# Nanobody Recognition of a Mixed-Charge Helical Surface

A protein surface that mixes acidic, basic, aromatic and aliphatic side chains within a small area sets a difficult problem for a binder. Each charge calls for an opposite charge, each greasy patch for a snug nonpolar contact, and exposed backbone for a hydrogen-bonding partner. Satisfying one demand can disturb its neighbor.

The target here was a nuclear transport factor 2 family protein from Rhodobacterales, and the binder was a nanobody, a single antibody domain. Every structure and every effect on binding described below was computed by prediction models, and none was measured in a laboratory. Residues are numbered sequentially along each chain shown.

Target sequence: MTVLGPLARQVAEMEAALGQQEWGRAAEFLSPDIRYVVGGQEPRYGIAGIRDYMAAQSAVVEWVGHDLLASVETADMVVIEVISRFCRVSDRRPLALPCTDIYRFGDGVIRDWRVYADLAAIGLGRPE

Starting nanobody sequence: QVQLQESGGGLVQPGGSLRLSCAASGFTIKNAVLRWYRQAPGEEREFVAFISGSGGRTNYADSVKGRFTISRDNGKNTLYLQMNSLKPEDTAVYFCVATDEDGDVSWGQGTQVTVSS

A model of the two together, with the target as the first chain:
Amino acid sequence: MTVLGPLARQVAEMEAALGQQEWGRAAEFLSPDIRYVVGGQEPRYGIAGIRDYMAAQSAVVEWVGHDLLASVETADMVVIEVISRFCRVSDRRPLALPCTDIYRFGDGVIRDWRVYADLAAIGLGRPE
Amino acid sequence: QVQLQESGGGLVQPGGSLRLSCAASGFTIKNAVLRWYRQAPGEEREFVAFISGSGGRTNYADSVKGRFTISRDNGKNTLYLQMNSLKPEDTAVYFCVATDEDGDVSWGQGTQVTVSS
């Protein structure tokens, strides 16, 4: 079922703003100290943390979009299952990556965003 | 340099009112997302109120809804929080927070509000 509830619609608006690098508009949907975690990496905080991750990601793969597979919503949580589509920067190869995104809301905004995906499959991840 | 400076805090009796101000310098608040947070001793900071960049959307924590009003005056480059029907539970340091068009977050230094009989 792909009908979006009210929280999932906010997520969609936030993601659309991020995709266009409209940081101020995206920030309307985020707590100032939103916790952002991609896989097993260290947490990042705030829209600056998200922006920094997206900049690092863009050096390896260009995000092209995603296909929504499922959306589950509770009173304060959204789980979104997608196929994320990328173009690898080095050779322009199209890549597709199943992802699950979990968004947790507090006070009407997203406070925690966690991405679960096999990042190695698309060449992401940085040695520590 | 971006700065936010709160004022208007103080000591007030239960049931009283205060108006907090937050003057911005180094940027215009016109398109910024503006918020108030508060922090009581020994607690984490908690959200109080939000006003969108356009001013068309507001949101409040349940604990203050109906008693507090957030507003902005772009001409004076200032954010406000009108606090009515104050309770002892409202005692905290109140912080203004701005997120500009580039997504950069700035916090004020805080102003103390004490509600005590």
């Amino acid at each position: 079922m792909t009908v979006l509830g009210p929280l999932a619609r906010q997520v969609a608006e936030m993601e659309a703003a991020l995709g266009q690098q409209e940081w101020g508009r995206a920030a309307e949907f985020l707590s100032p100290d939103i916790r952002y975690v991609v896989g097993g990496q260290e947490p990042r905080y705030g829209i600056a943390g998200i922006r920094d991750y997206m900049a690092a990601q863009s050096a390896v793969v260009e995000w092209v979009g995603h296909d929504l597979l499922a959306s589950v919503e509770t009173a304060d949580m959204v789980v979104i299952e997608v196929i994320s589509r990328f173009c690898r920067v080095s050779d322009r190869r199209p890549l597709a990556l199943p992802c699950t995104d979990i968004y947790r809301f507090g006070d009407g905004v997203i406070r925690d965003w966690r991405v679960y995906a096999d990042l190695a499959a698309i060449g992401l991840g940085r040695p520590e | 340099q971006v700065q936010l400076q709160e004022s208007g805090g103080g000591l007030v009796q239960p049931g009283g009112s205060l108006r907090l101000s937050c003057a911005a310098s180094g940027f215009t608040i016109k398109n910024a997302v503006l918020r108030w947070y508060r922090q009581a001793p020994g607690e984490e900071r908690e959200f109080v109120a939000f006003i969108s960049g356009s001013g068309g959307r507001t949101n409040y924590a349940d604990s203050v809804k109906g008693r507090f009003t957030i507003s902005r005056d772009n001409g004076k480059n200032t954010l406000y929080l009108q606090m009515n029907s104050l309770k002892p539970e409202d005692t905290a340091v109140y912080f203004c927070v701005a997120t500009d068009e580039d997504g950069d977050v700035s916090w004020g230094q805080g102003t103390q509000v004490t509600v005590s009989s």

The target's site was built largely from helices carrying E13, W23, A27, E28, I47 and R51, flanked by loops containing L30, P32 and D107. In the starting model, the binder met it with all three CDRs and some framework. From CDR1, V33 packed against the target's E28, while the side chain of R35 hydrogen-bonded to the backbone of A27 and L30. From CDR2, F50 lay against E28 and R57 formed a salt bridge with it. From CDR3, D104 formed a salt bridge with the target's R51. Framework residues Y37 and W107 rested on P32.

Mutations were tested one after another, each on the current lead, and a mutation was carried forward only if the predicted binding improved.

## CDR2 position 50, facing E28

The first mutant carried F50N, in the middle of the binder's CDR2. What happened to predicted binding was that it stayed about where it was, so F50 was retained. The phenylalanine had packed on the target's E28; N50 only grazed E28 and V109. Elsewhere, the binder's R57 gained packing on F29, while W107 lost its contact with P32. An aromatic ring has no special partner in a charged glutamate, which may be why its loss cost so little.

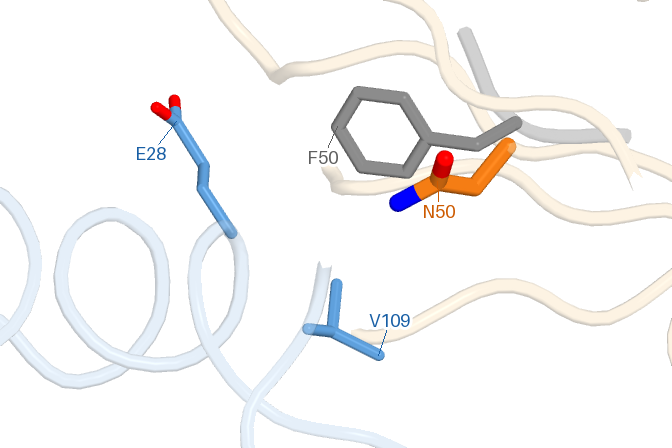
Close-up of F50N near target residues E28 and V109, with the old side chain in gray, the new one in orange and the target's residues in blue. Here and below, any dashes link polar atoms that lie close in one sampled model; the description keeps to bonds found in a majority of the models.

The next mutant carried F50Q at the same position. Applied to this binder, it yielded a tighter predicted binder of the target and became the current lead. In place of the phenylalanine's packing on E28, the side chain of Q50 hydrogen-bonded to that residue's backbone. Glutamine is longer than asparagine and equally polar, so the likely advantage was that it could reach a partner that N50 did not.

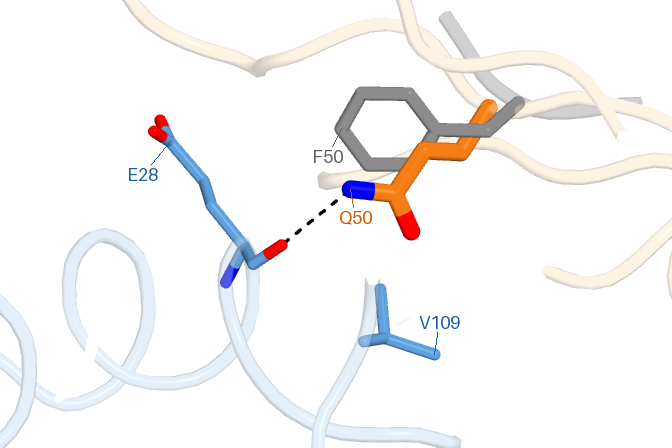
Close-up of F50Q near target residues E28 and V109.

## The CDR3 tip, between W23 and R51

Attention moved to G103 in CDR3, which lay lightly against the target's W23, I47, A48 and R51. Following G103A, predicted binding was essentially unaltered, and the lead kept its glycine. A103 did pack on W23 and I47, as a small nonpolar side chain might be expected to do beside such residues. The added contact did not translate into a predicted gain, and the contacts do not show why.

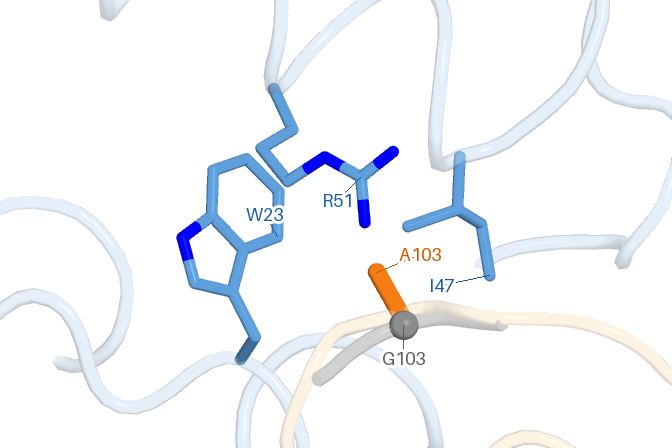
Close-up of G103A near target residues W23, I47 and R51.

G103Q placed a longer, polar side chain at the same point. With it in place, the target was predicted to be engaged far worse than by the current lead, and the mutation was dropped. The model no longer settled on a trustworthy placement of the binder, so individual contacts could not be interpreted. The inference is that a side chain this large was hard to accommodate where glycine had sat close to the target.

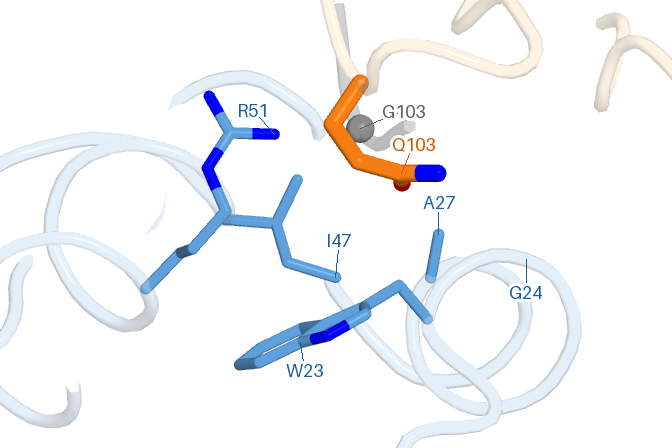
Close-up of G103Q near target residues W23, G24, A27, I47 and R51.

The neighboring residue, D104, formed a salt bridge with the target's R51. Grafting D104E onto the current lead left its predicted grip about the same, so D104 stayed. E104 formed the same salt bridge. Aspartate and glutamate share a negative charge, and this probably mattered more to R51 than the extra length of glutamate.

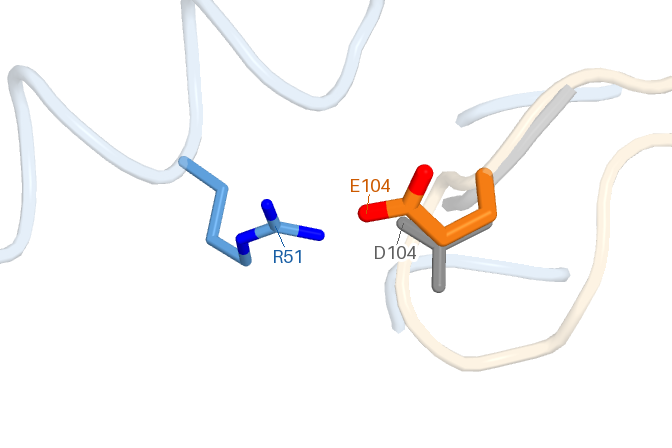
Close-up of D104E near target residue R51.

## Polar and charged contacts across the three loops

Position 50 was then revisited with Q50K. With this mutation, the binder was expected to bind about as tightly as the current lead, which kept Q50. The side chain of K50 still hydrogen-bonded to the backbone of the target's E28, and the binder's S52 gained a hydrogen bond to E28 as well. Lysine is also long and polar, so preservation of the original hydrogen bond plausibly explains the similar result.

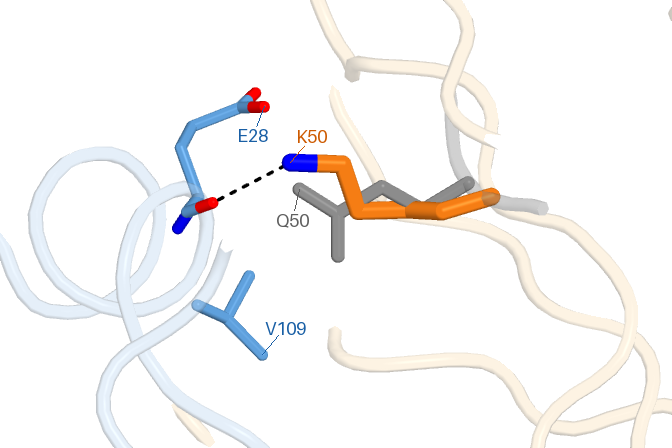
Close-up of Q50K near target residues E28 and V109.

D104W replaced the CDR3 acid with a large aromatic. What happened to predicted binding was that it went down, and D104 was kept. The salt bridge to the target's R51 disappeared, leaving W104 with only slight contact there. Tryptophan carries no negative charge to pair with an arginine, which is the probable reason for the loss.

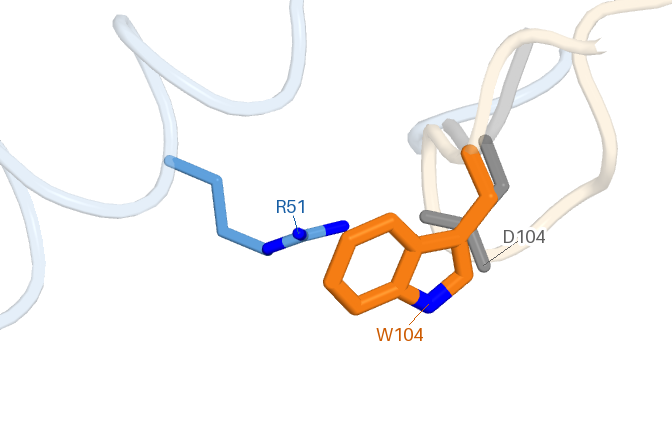
Close-up of D104W near target residue R51.

In CDR1, R35 used its side chain to hydrogen-bond to the backbone of the target's A27 and L30, and it also packed on P32. R35L, applied to the current lead, yielded a looser predicted binder and was not carried forward. L35 kept the packing on P32 but lost both hydrogen bonds. Leucine's side chain is nonpolar and cannot replace them, so the remaining greasy contact was apparently insufficient.

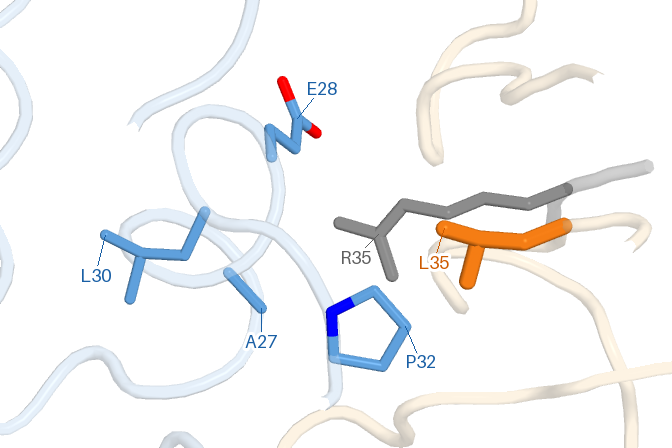
Close-up of R35L near target residues A27, E28, L30 and P32.

## CDR3 positions 103 and 105

G103R brought a long, positively charged side chain to the CDR3 tip. Following this mutation, predicted binding was greatly reduced, and glycine remained in the lead. Once again the model gave no dependable placement, so no contacts could be compared. A positive charge near the target's R51 looks unfavorable, but neutral Q103 had fared just as poorly. Size is therefore the inference that fits both mutants.

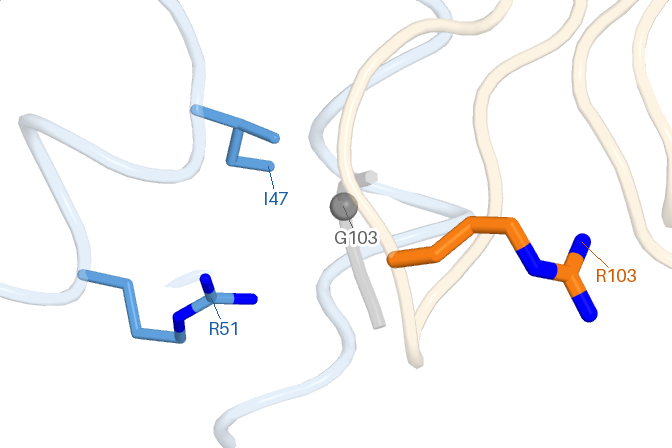
Close-up of G103R near target residues I47 and R51, with the mutant laid onto the earlier design's pose.

G103I tested a bulky side chain that was wholly nonpolar. With it in place, the target was predicted to be engaged worse than by the current lead, which again kept G103. I103 packed on W23, I47, A48 and R51, a clear increase over glycine's light touch. At the same time, the binder's Y37 lost its packing on P32. The bulk at position 103 may have gained local contact at the expense of fit elsewhere.

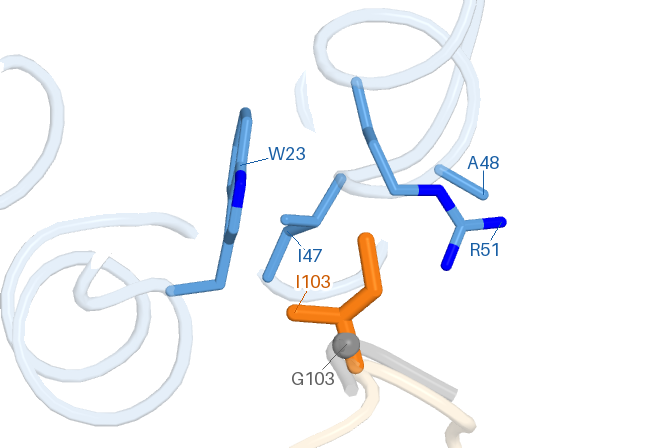
Close-up of G103I near target residues W23, I47, A48 and R51.

Two residues along CDR3, V105 packed on the target's P32. Grafting V105T onto the current lead improved its predicted grip, and T105 was carried forward. Yet the threonine made less contact than the valine had, merely skimming P32. Threonine is similar in size to valine but more polar; beyond that, the contacts do not account for the improvement.

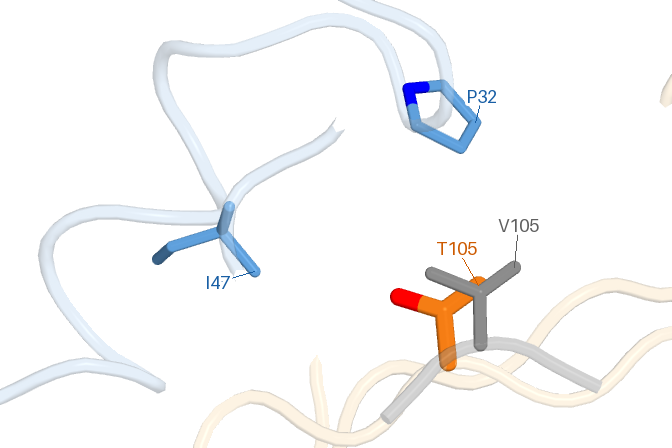
Close-up of V105T near target residues P32 and I47.

## The outer part of CDR2

In the lead, R57 formed salt bridges with the target's E13 and E28 and packed on F29. With R57Y, the binder was expected to bind less tightly, and the arginine was retained. Y57 made no lasting contact with the target. The backbone of the binder's G53 gained a hydrogen bond to E28, but this evidently did not compensate. Tyrosine is uncharged, so the loss of pairing with two acidic residues is the likely cause.

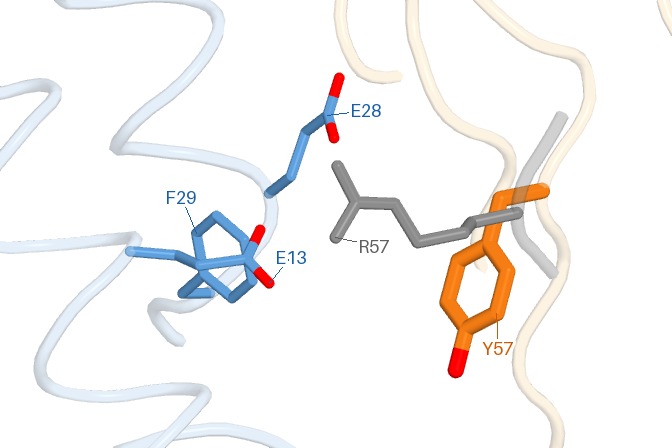
Close-up of R57Y near target residues E13, E28 and F29.

Next to it, G56 made no steady contact with the target. What happened to predicted binding with G56D was that it stayed about the same, and the glycine was kept. D56 made no steady contact either. A side chain that does not meet the target has little direct means of changing recognition, which is consistent with the result.

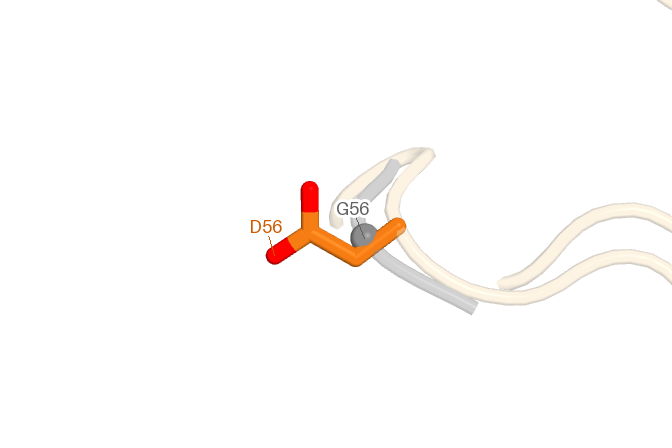
Close-up of G56D, where no target residue lies close enough to be drawn.

## CDR3 and CDR2 in the T105 background

G103A was then made again, this time on a lead that carried T105. Applied to this binder, it yielded a tighter predicted binder of the target, and A103 entered the lead. The glycine had only brushed W23, G24, I47, A48 and R51; the alanine packed on W23, I47 and R51. Its small nonpolar side chain probably filled space without crowding the site. Why this helped here but not before V105T is unclear, although packing on R51 was seen only this time.

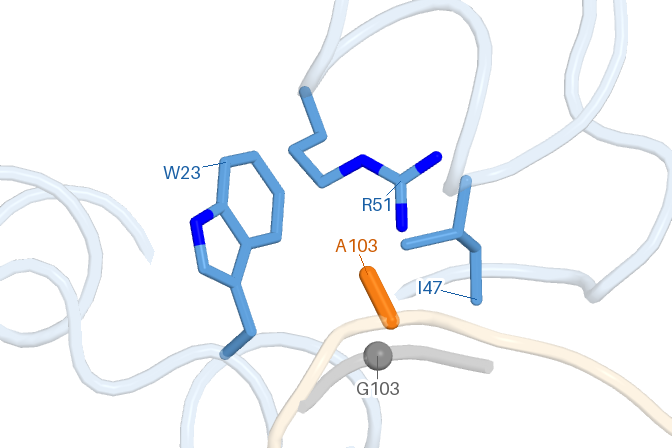
Close-up of G103A in the T105 background, near target residues W23, I47 and R51.

In CDR2, G53 had no steady contact with the target. Following G53R, predicted binding was about unaltered, so G53 remained. This was despite substantial new contact: R53 packed on G24 and R25 and formed a salt bridge with E28. The binder's R57 already paired with E28, so a second positive charge may have been largely redundant.

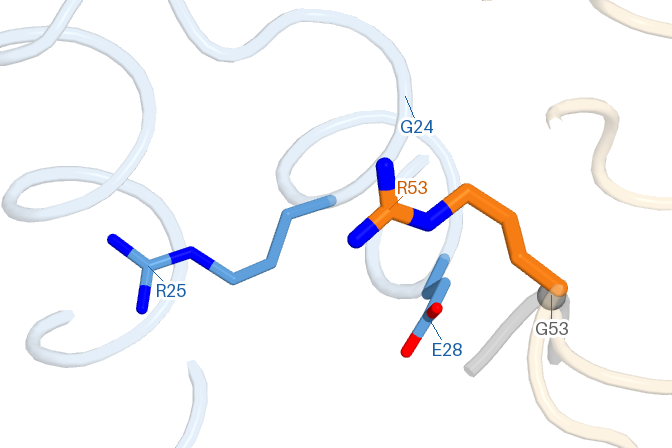
Close-up of G53R near target residues G24, R25 and E28.

D104E was also repeated, now beside A103. With it in place, the target was predicted to be engaged about as well as by the current lead, and D104 was retained. Both acids formed a salt bridge with the target's R51. As before, the shared negative charge offers the simplest explanation.

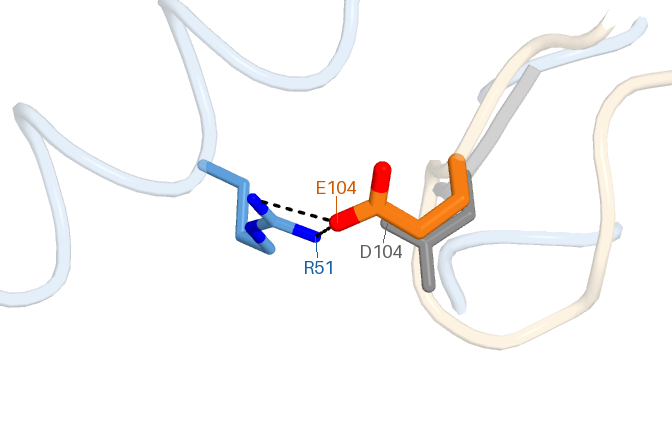
Close-up of D104E in the A103 background, near target residue R51.

## The assembled interface

The best design combined F50Q, V105T and G103A, and its predicted binding was far better than that of the starting nanobody. Confidence in its modelled interface was only moderate.

Final nanobody sequence: QVQLQESGGGLVQPGGSLRLSCAASGFTIKNAVLRWYRQAPGEEREFVAQISGSGGRTNYADSVKGRFTISRDNGKNTLYLQMNSLKPEDTAVYFCVATDEDADTSWGQGTQVTVSS

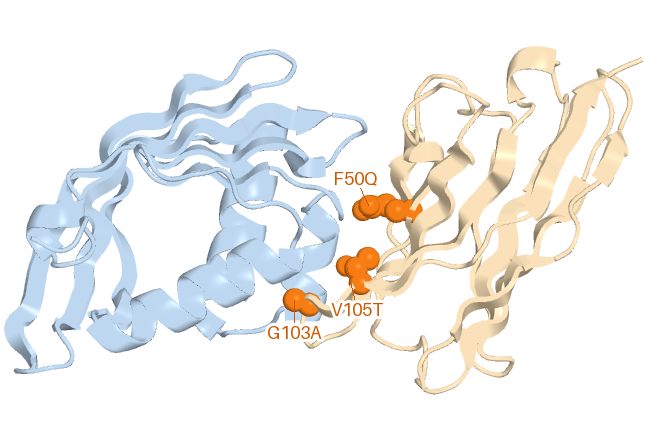
The whole final complex, with the target in pale blue, the binder in pale orange and the side chains that differ from the start shown as orange spheres.

## What this site asks of a binder

The predictions favor matching the target's charges first. Position 57 should carry a positive side chain for E13 and E28; arginine served, while tyrosine was predicted to be worse. Position 104 should be acidic to pair with R51, with aspartate and glutamate about equal and tryptophan worse.

They also favor side chains that reach exposed backbone. At position 35, arginine hydrogen-bonded to A27 and L30, and leucine could not. At position 50, a long polar residue suited the backbone of E28: glutamine improved on phenylalanine and lysine matched glutamine, whereas the shorter asparagine brought no gain.

Position 103, beside W23, I47 and R51, calls for a small side chain. Alanine was neutral in one background and helpful in another, while isoleucine, glutamine and arginine were all predicted to weaken binding. Threonine was favored over valine at position 105, for reasons the contacts leave open.

What to avoid is bulk at the CDR3 tip and the loss of a charged partner. Extra contact is not a reliable guide on its own: I103 and R53 both gained it without a predicted benefit.